The target, phosphopantetheine adenylyltransferase from Succinivibrionaceae: MLAVFPGTFDPFTKGHLDILKRAAKMVENITIAVCESPSKHTLFTLEQRVEMVKQCIHNPKINVIGFSGLLPNLLKELNADFLIRGVRNTIDFEYELSLTAMYRDFLPNLEVVMLPTDHKYSYISSTLVREIYKHGGDIKPYIPDEISSYFK

The starting design, a 69-residue minibinder: MSELEYIKEKFKKLSKKAKKALLQLLENSDDEEFEVVFYFNNKTGEIFAFDEPFDKEMIEIMKEVLRER

Structure prediction before any mutation:
């Protein structure tokens, strides 16, 4: 079985790593799809974000790819069994559920698994990390140690 | 219907691959609380979620149900 874990990952956080560890308990084969941002105002380039995620991965059954385009097309191309989504609260769940319903007609055999993070990571988001970094704050508590050198 | 009977009925409606994935999650999560898994079946539109931790006895019952055909 193959699961796909998509995200912009700008940057990859301890919350994302925790979700990935939970997903790895469910399925052996995971593709982390680092998505191009439509805004082009990312802190890191697509190539940098792919490499940063790879630095955090120590399991050879987890693949990391860069991706630009429509996520449903990637899921179909990979013949994904599961789409992994991280959720932090019930508001995230309702948003993710609405997006999943849009996939139903195109990907009728896709199944979506929404995994929470541990509550100690529930406040961490890439947006929060970027805001703290923009204002000169310490972001090390929120990101995996393997990628701390990418931040000044 | 009892909470246990409700859970058994929901688990029977899971796809074969969803049952396998959930069973692997429960078996690989030794001594951890099983807080929340939200699951959506595209084919049936069924939503299945745990939003509270289960005790060890309930987790073992869930594993038994998921192992059944």

Every structure and binding outcome described here was computed, and none was measured.

The starting design met its site in two main ways. Its first strand paired with a target strand, with backbone hydrogen bonds from binder Phe38 and Phe40 to target Met114 and Val112. Their rings reached over to a target helix bearing Phe93, Leu97 and Thr100. The binder's second helix, meanwhile, lay across target Lys25, Met26 and Phe82, and its Lys17 formed salt bridges with target Asp81 and Glu111. Each variant was made from the running best and compared with it.

With Leu25 to Tyr, in the binder's second helix, predicted affinity moved upward. Leucine had rested against target Lys25 and Met26, with a backbone hydrogen bond to the lysine, and tyrosine did the same. An aromatic ring offers a broad face to such long side chains, but the unchanged contacts did not explain the gain. This variant became the running best.

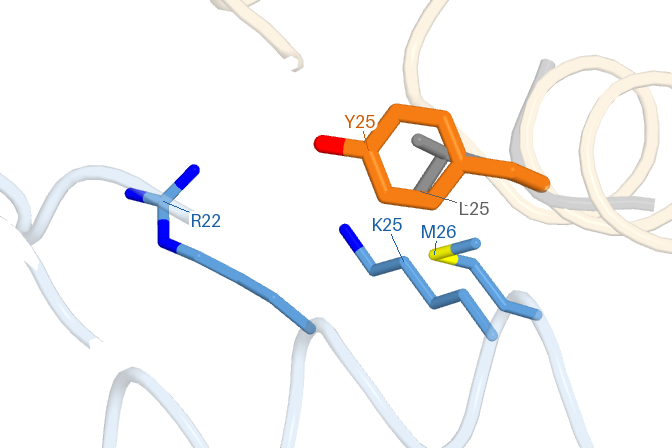
Leu25 to Tyr, with the old side chain in gray, the new one in orange, and target Arg22, Lys25 and Met26 in blue. The close-ups each come from a single predicted structure, whose polar contacts are dashed; the discussion ignores those that don't recur across predictions.

Phe40 to Leu, in the binder's first strand, had a neutral influence on predicted binding. Leucine kept the contact with target Thr100 and the backbone bond to Val112, but no longer reached Leu97. A fairly large aliphatic side chain could apparently stand in for the ring. The running best kept Phe40.

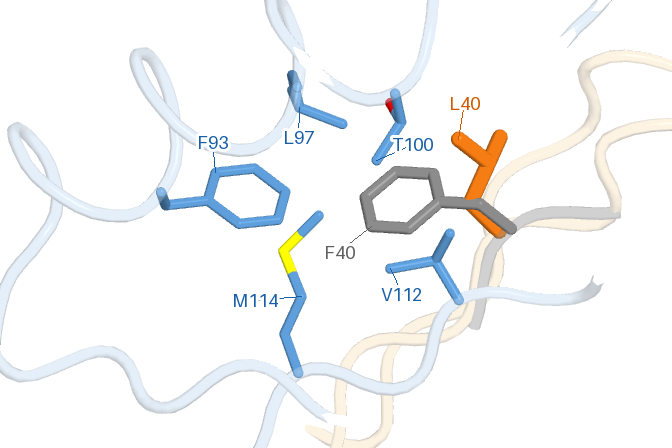
Phe40 to Leu, beside target Leu97, Thr100 and Val112.

The next mutation was Gln24 to Asn, in the binder's second helix, and the modelled hold on the target grew tighter. Both amides touched target Met26 and hydrogen-bonded to its backbone. Asparagine is a methylene shorter, so it may have made the same bond while giving up less freedom of motion. Asn24 was carried forward.

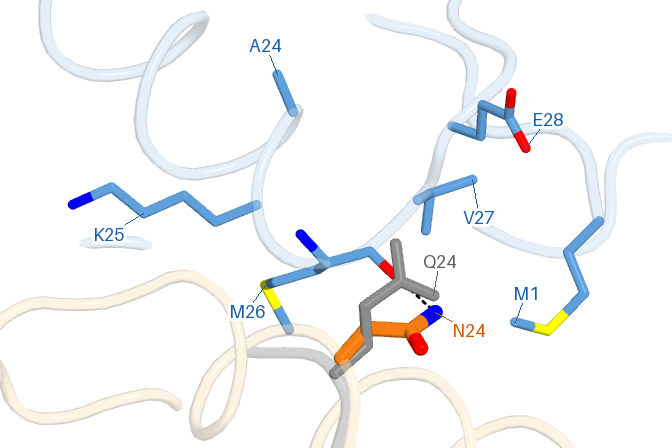
Gln24 to Asn, near target Lys25, Met26 and Val27.

Under Ala21 to Val, in the same binder helix, computed affinity fell. Alanine had nestled against target Met26 and Phe82, and valine also met Met1 and Val27. More contact need not mean a better fit: the branched side chain may have crowded a tight space, and valine also suits helices less well than alanine. The mutation was dropped.

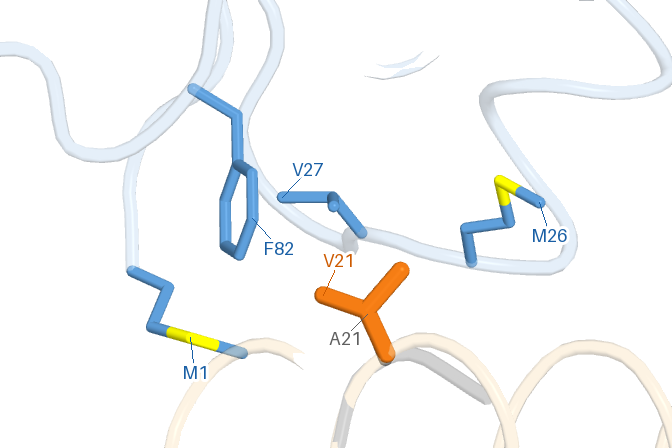
Ala21 to Val, among target Met1, Met26, Val27 and Phe82.

Phe38 to Tyr, Phe40 to His and Gly45 to Tyr, made together in the binder's strands, disfavored predicted binding. The binder shifted, and positions 38 and 40 lost their backbone bonds to target Met114 and Val112, leaving only glancing contacts. Binder Tyr45 found no lasting partner. More polar rings may have suited this largely hydrophobic surface poorly, though no single mutation could be blamed. None was kept.

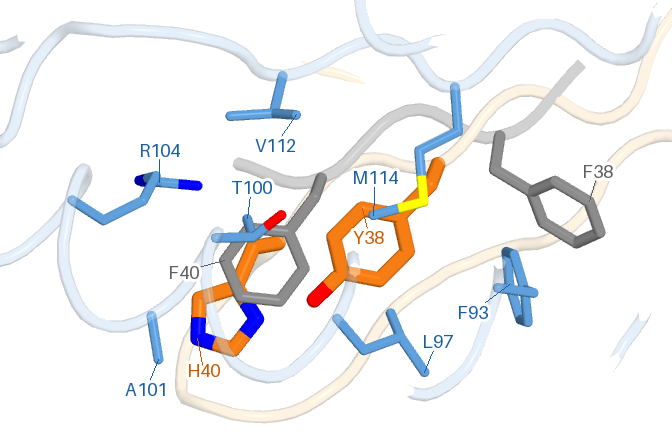
Phe38 to Tyr and Phe40 to His, with target Phe93, Leu97, Arg104, Val112 and Met114.

When the binder's mutation was Phe40 to Val, its predicted hold was looser. Like leucine earlier, valine retained target Thr100 and the backbone bond to Val112 while losing Leu97, so that loss alone could not account for the result. Valine may simply have been too small to fill the space. Nearby, binder Asn42 also lost contact with target Pro108 and a hydrogen bond to Leu110. Phe40 stayed in the running best.

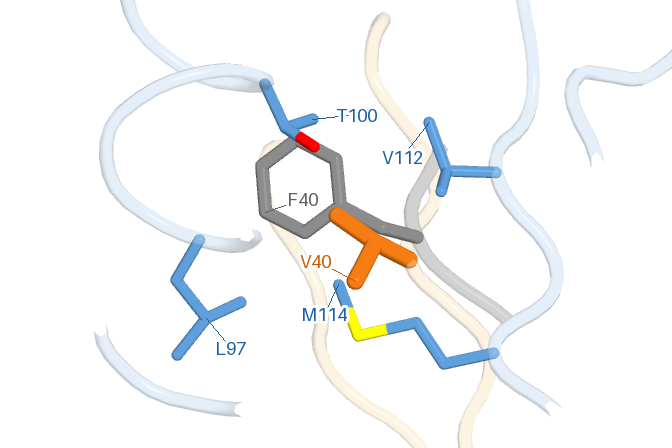
Phe40 to Val, beside target Leu97, Thr100, Val112 and Met114.

With Tyr39 to Ile, in the binder's first strand, modelled affinity rose. Both residues only grazed the target, around Val112 and Val113, and the clearer changes lay elsewhere. Binder Val36 gained a backbone hydrogen bond to target Arg22, and binder Val37 and Phe38 reached target Met26 and Pro116, although binder Asn42 lost contacts. Isoleucine favors strand geometry and may have helped seat its neighbors. Ile39 joined the running best.

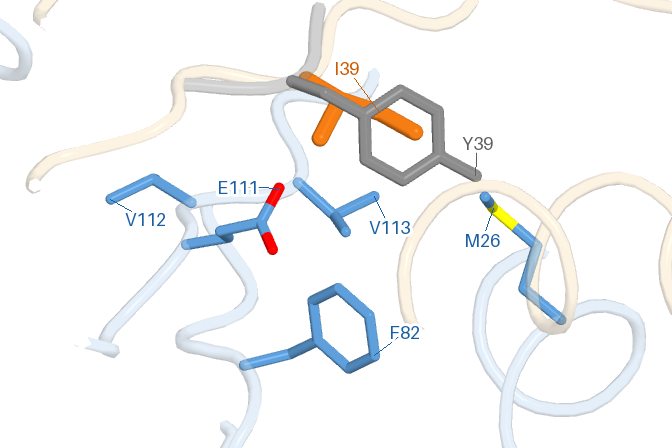
Tyr39 to Ile, with target Met26, Phe82, Glu111, Val112 and Val113.

Glu35 to Gln, Val36 to Ala and Glu68 to Ser, all in binder loops, together favored predicted binding. Glu35 had lain against target Arg22 and near the like charge of Asp118, whereas the neutral glutamine hydrogen-bonded to both. Binder Ala36 still touched target Pro116 but lost the backbone bond to Arg22, and position 68 had no steady contact either way. This variant could not show which mutation mattered, and all three were carried forward.

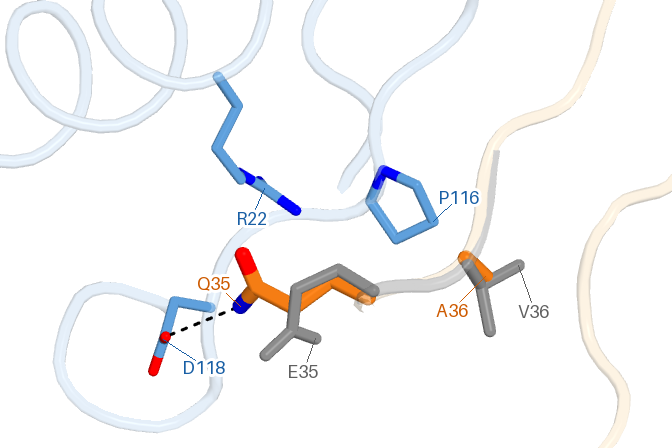
Glu35 to Gln and Val36 to Ala, near target Arg22, Pro116 and Asp118.

The next variant combined Ala21 to Met, Tyr25 to Asp and Ala36 to Glu, and the binder's computed hold was far looser. No reliable pose emerged, so the new contacts were unknown. The old residues had covered target Lys25, Met26, Phe82 and Pro116. Added bulk at binder position 21 or charges against nonpolar surface could each have done harm. The variant was discarded.

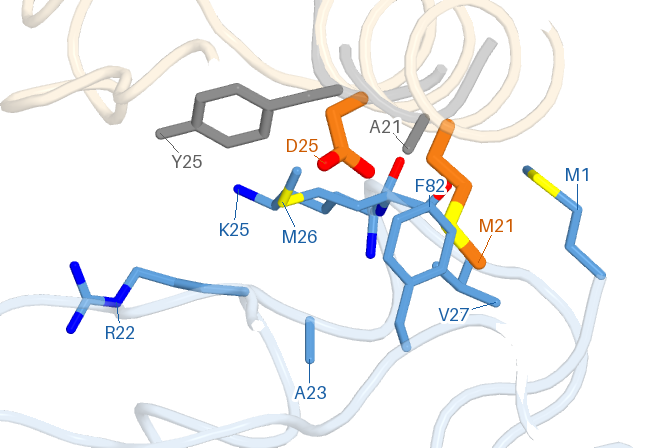
Ala21 to Met and Tyr25 to Asp, laid onto the earlier design's pose beside target Lys25, Met26 and Phe82.

Under Gln35 to Glu, which restored the binder's original loop residue, predicted affinity hardly moved. The hydrogen bonds to target Arg22 and Asp118 gave way to a salt bridge with Arg22, apparently an even trade. This suggested that the earlier gain had not depended on glutamine, however persuasive its hydrogen bonds looked. The running best retained Gln35.

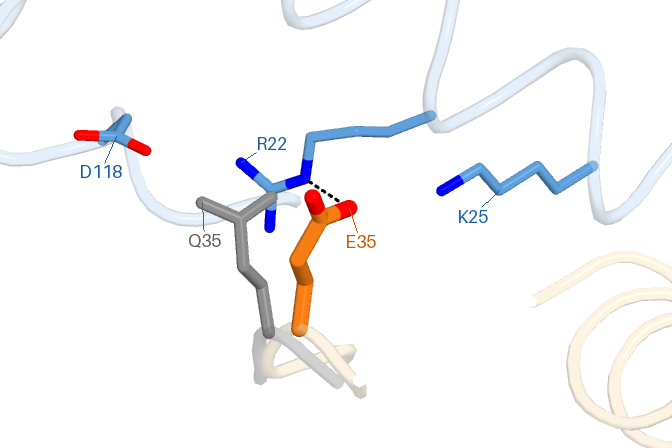
Gln35 to Glu, with target Arg22, Lys25 and Asp118.

Ile7 to Val, in the binder's first helix, neither favored nor disfavored modelled binding. Neither side chain made lasting contact with the target, so trimming a carbon here presumably left the interface undisturbed. Ile7 stayed.

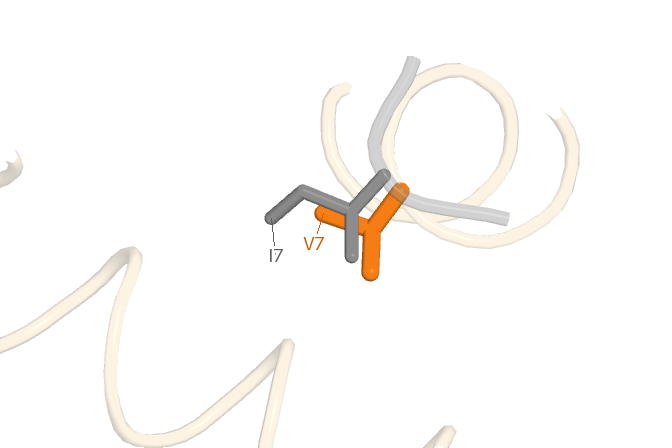
Ile7 to Val, with no target residue close enough to be drawn.

The mutation Asn42 to Met, in the loop after the binder's first strand, left the expected hold neither tighter nor looser. Asparagine's side chain had hydrogen-bonded to the backbone of target Thr100 and Leu107. Methionine gave up those bonds but added packing against target Tyr103, Pro108 and Leu110, while its backbone still bonded to Arg104 and Leu110. Nonpolar contact seemed to offset the lost polar bonds. The running best was unchanged.

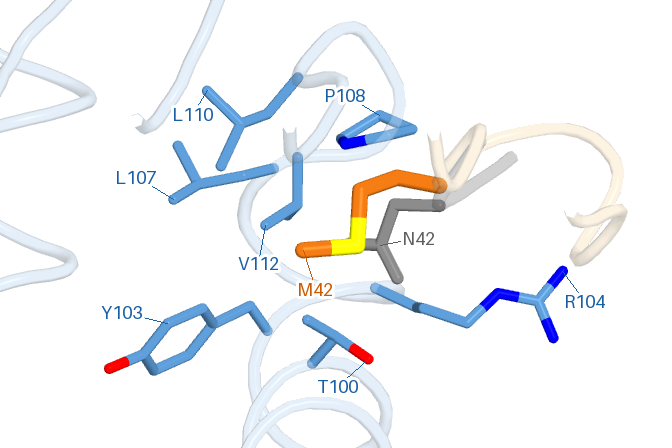
Asn42 to Met, among target Thr100, Tyr103, Arg104, Pro108 and Leu110.

With Asn42 to Trp at that same binder position, predicted affinity moved downward. Tryptophan lay against target Thr100, Tyr103, Leu107, Leu110 and Val112. Like methionine it gave up asparagine's side-chain bonds, but it also lost the packing and backbone bond with target Arg104. The rigid ring probably fitted less well than a flexible chain. Asn42 was retained.

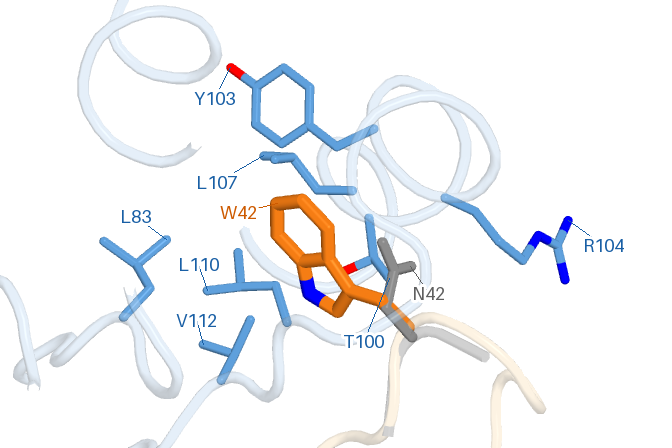
Asn42 to Trp, among target Thr100, Tyr103, Arg104, Leu107, Leu110 and Val112.

Ala21 to Lys, in the binder's second helix, strongly disfavored computed binding. The binder could no longer be placed on the target with confidence. Where a methyl group had fitted against target Met26 and Phe82, a long, charged side chain would likely have lacked both room and water. The mutation was rejected.

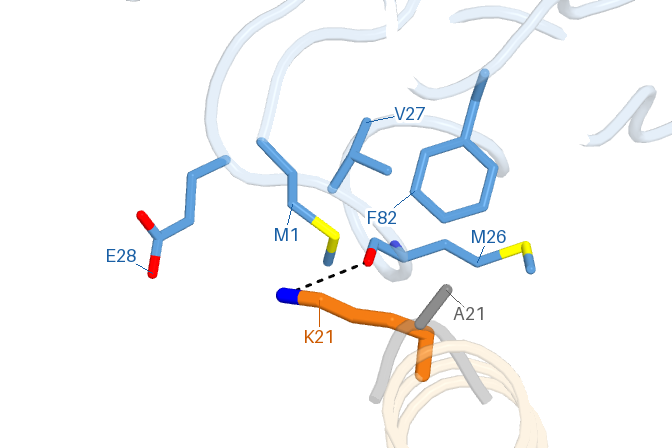
Ala21 to Lys, laid onto the earlier design's pose near target Met1, Met26, Val27 and Phe82.

After Phe38 to Val, in the binder's first strand, the modelled hold was looser. Valine preserved the backbone bond to target Met114 and the contact with Phe93, but did not reach Pro116. The ring's span across those side chains probably mattered, and a new salt bridge between binder Glu33 and target Lys25 did not make up the difference. The binder kept Phe38.

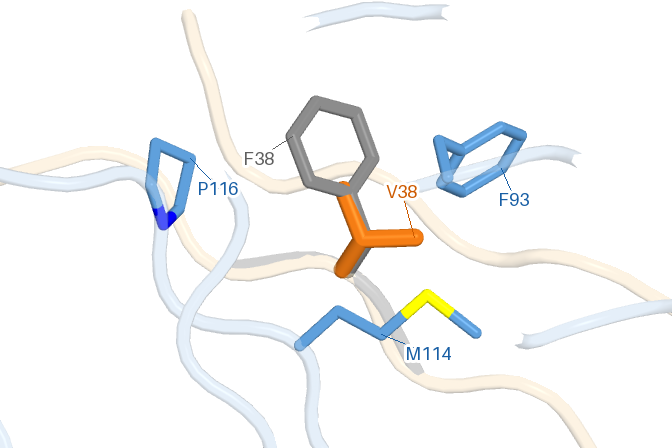
Phe38 to Val, beside target Phe93, Met114 and Pro116.

Under Ala18 to Gln in the binder's second helix, with Ala36 to Ile and Asn42 to Leu in its loops, predicted affinity dropped sharply. Gln18 gained a hydrogen bond to target Glu111, and Ile36 stayed against target Pro116. Leu42 found nonpolar contacts but lost the hydrogen bonds to target Thr100, Leu107 and Leu110. Binder Gln35 also lost its bonds to target Arg22 and Asp118. Disturbance at both ends of the paired strand may have added up, but the mutations' effects could not be separated. None was carried forward.

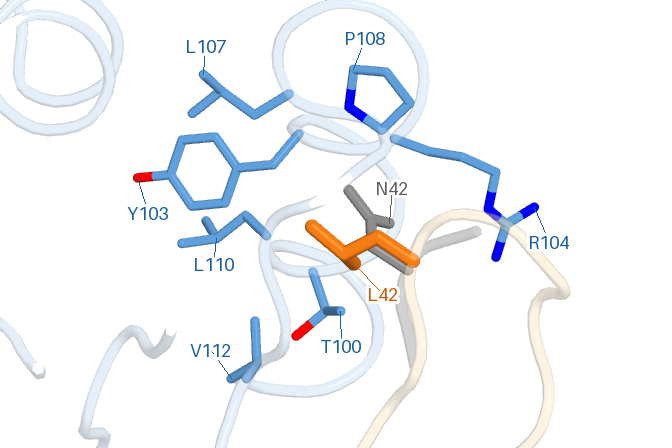
Asn42 to Leu, with target Thr100, Tyr103, Arg104, Leu107, Leu110 and Val112.

Ala21 to Asp, back in the binder's second helix, weighed heavily against predicted binding. As with lysine, there was no trustworthy pose to inspect. Since both signs of charge fared badly and even valine lost ground, the patch at target Met26 and Phe82 appeared to need a partner both small and nonpolar. The binder's Ala21 remained.

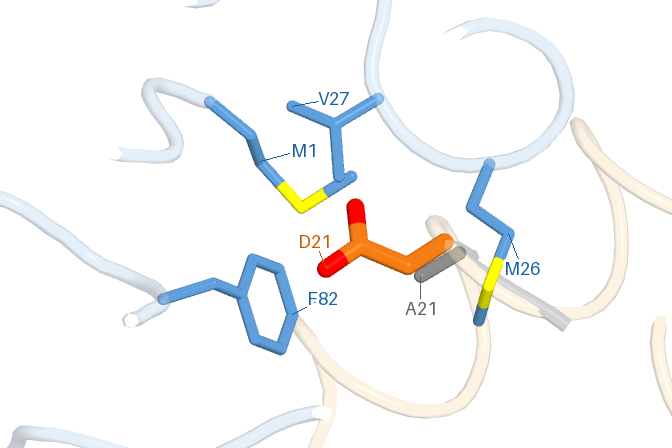
Ala21 to Asp, laid onto the earlier design's pose near target Met1, Met26, Val27 and Phe82.

Another variant joined Lys20 to Arg, Ala36 to Leu and Ile47 to Asp, and the binder's predicted hold loosened. Arg20 touched target Met1 as lysine had, while Leu36 kept target Pro116 and gained a backbone bond to Arg22. In the binder's second strand, Asp47 lost isoleucine's packing against target Phe93 and Leu97, and binder Phe40 and Asn42 lost contacts too. Uncovering that hydrophobic patch was a plausible cause, though it was not tested alone. The variant was set aside.

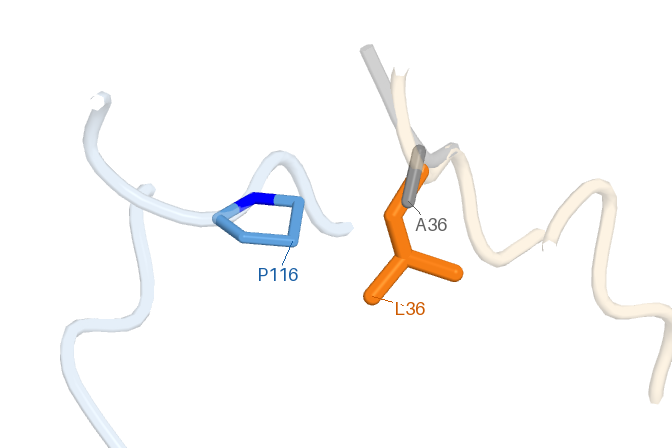
Ala36 to Leu, beside target Pro116.

The best design overall carried Gln24 to Asn, Leu25 to Tyr, Glu35 to Gln, Val36 to Ala, Tyr39 to Ile and Glu68 to Ser. Its predicted binding was far better than that of the starting design, and its interface was modelled with confidence.

Its sequence: MSELEYIKEKFKKLSKKAKKALLNYLENSDDEEFQAVFIFNNKTGEIFAFDEPFDKEMIEIMKEVLRSR

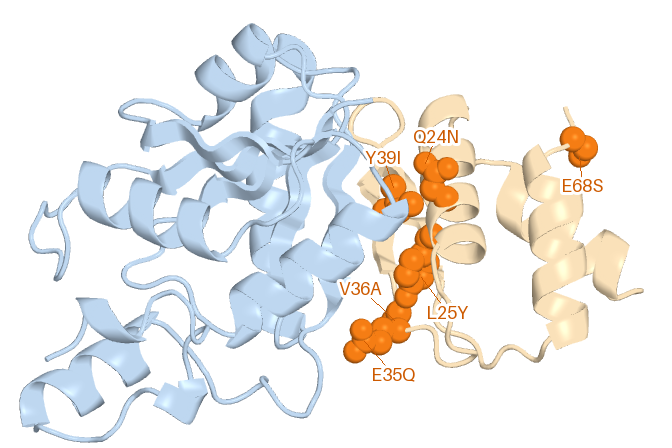
The whole final complex, with the target in pale blue, the binder in pale orange, and side chains that differ from the start as orange spheres.

Taken together, the predictions favored a binder strand paired with target Val112 and Met114 and carrying sizeable hydrophobic side chains: phenylalanine at binder position 38, and phenylalanine or leucine at 40. Isoleucine did better than tyrosine between them, and binder Ile47 helped cover target Phe93 and Leu97. On the binder's helix, they favored alanine at 21 against target Met26 and Phe82, followed by asparagine at 24 and tyrosine at 25. Binder Lys17 supplied a salt bridge to target Asp81, though it was never varied. The binder's loops allowed some choice, with glutamine or glutamate at 35 facing target Arg22, and asparagine or methionine at 42 beside target Arg104.

The predictions disfavored extra bulk and especially charge at binder position 21, shrinking 38 or 40 to valine, and tryptophan at 42. More polar rings at 38 and 40, and acidic residues at 25, 36 or 47, also looked worth avoiding, though that evidence came only from combined mutations.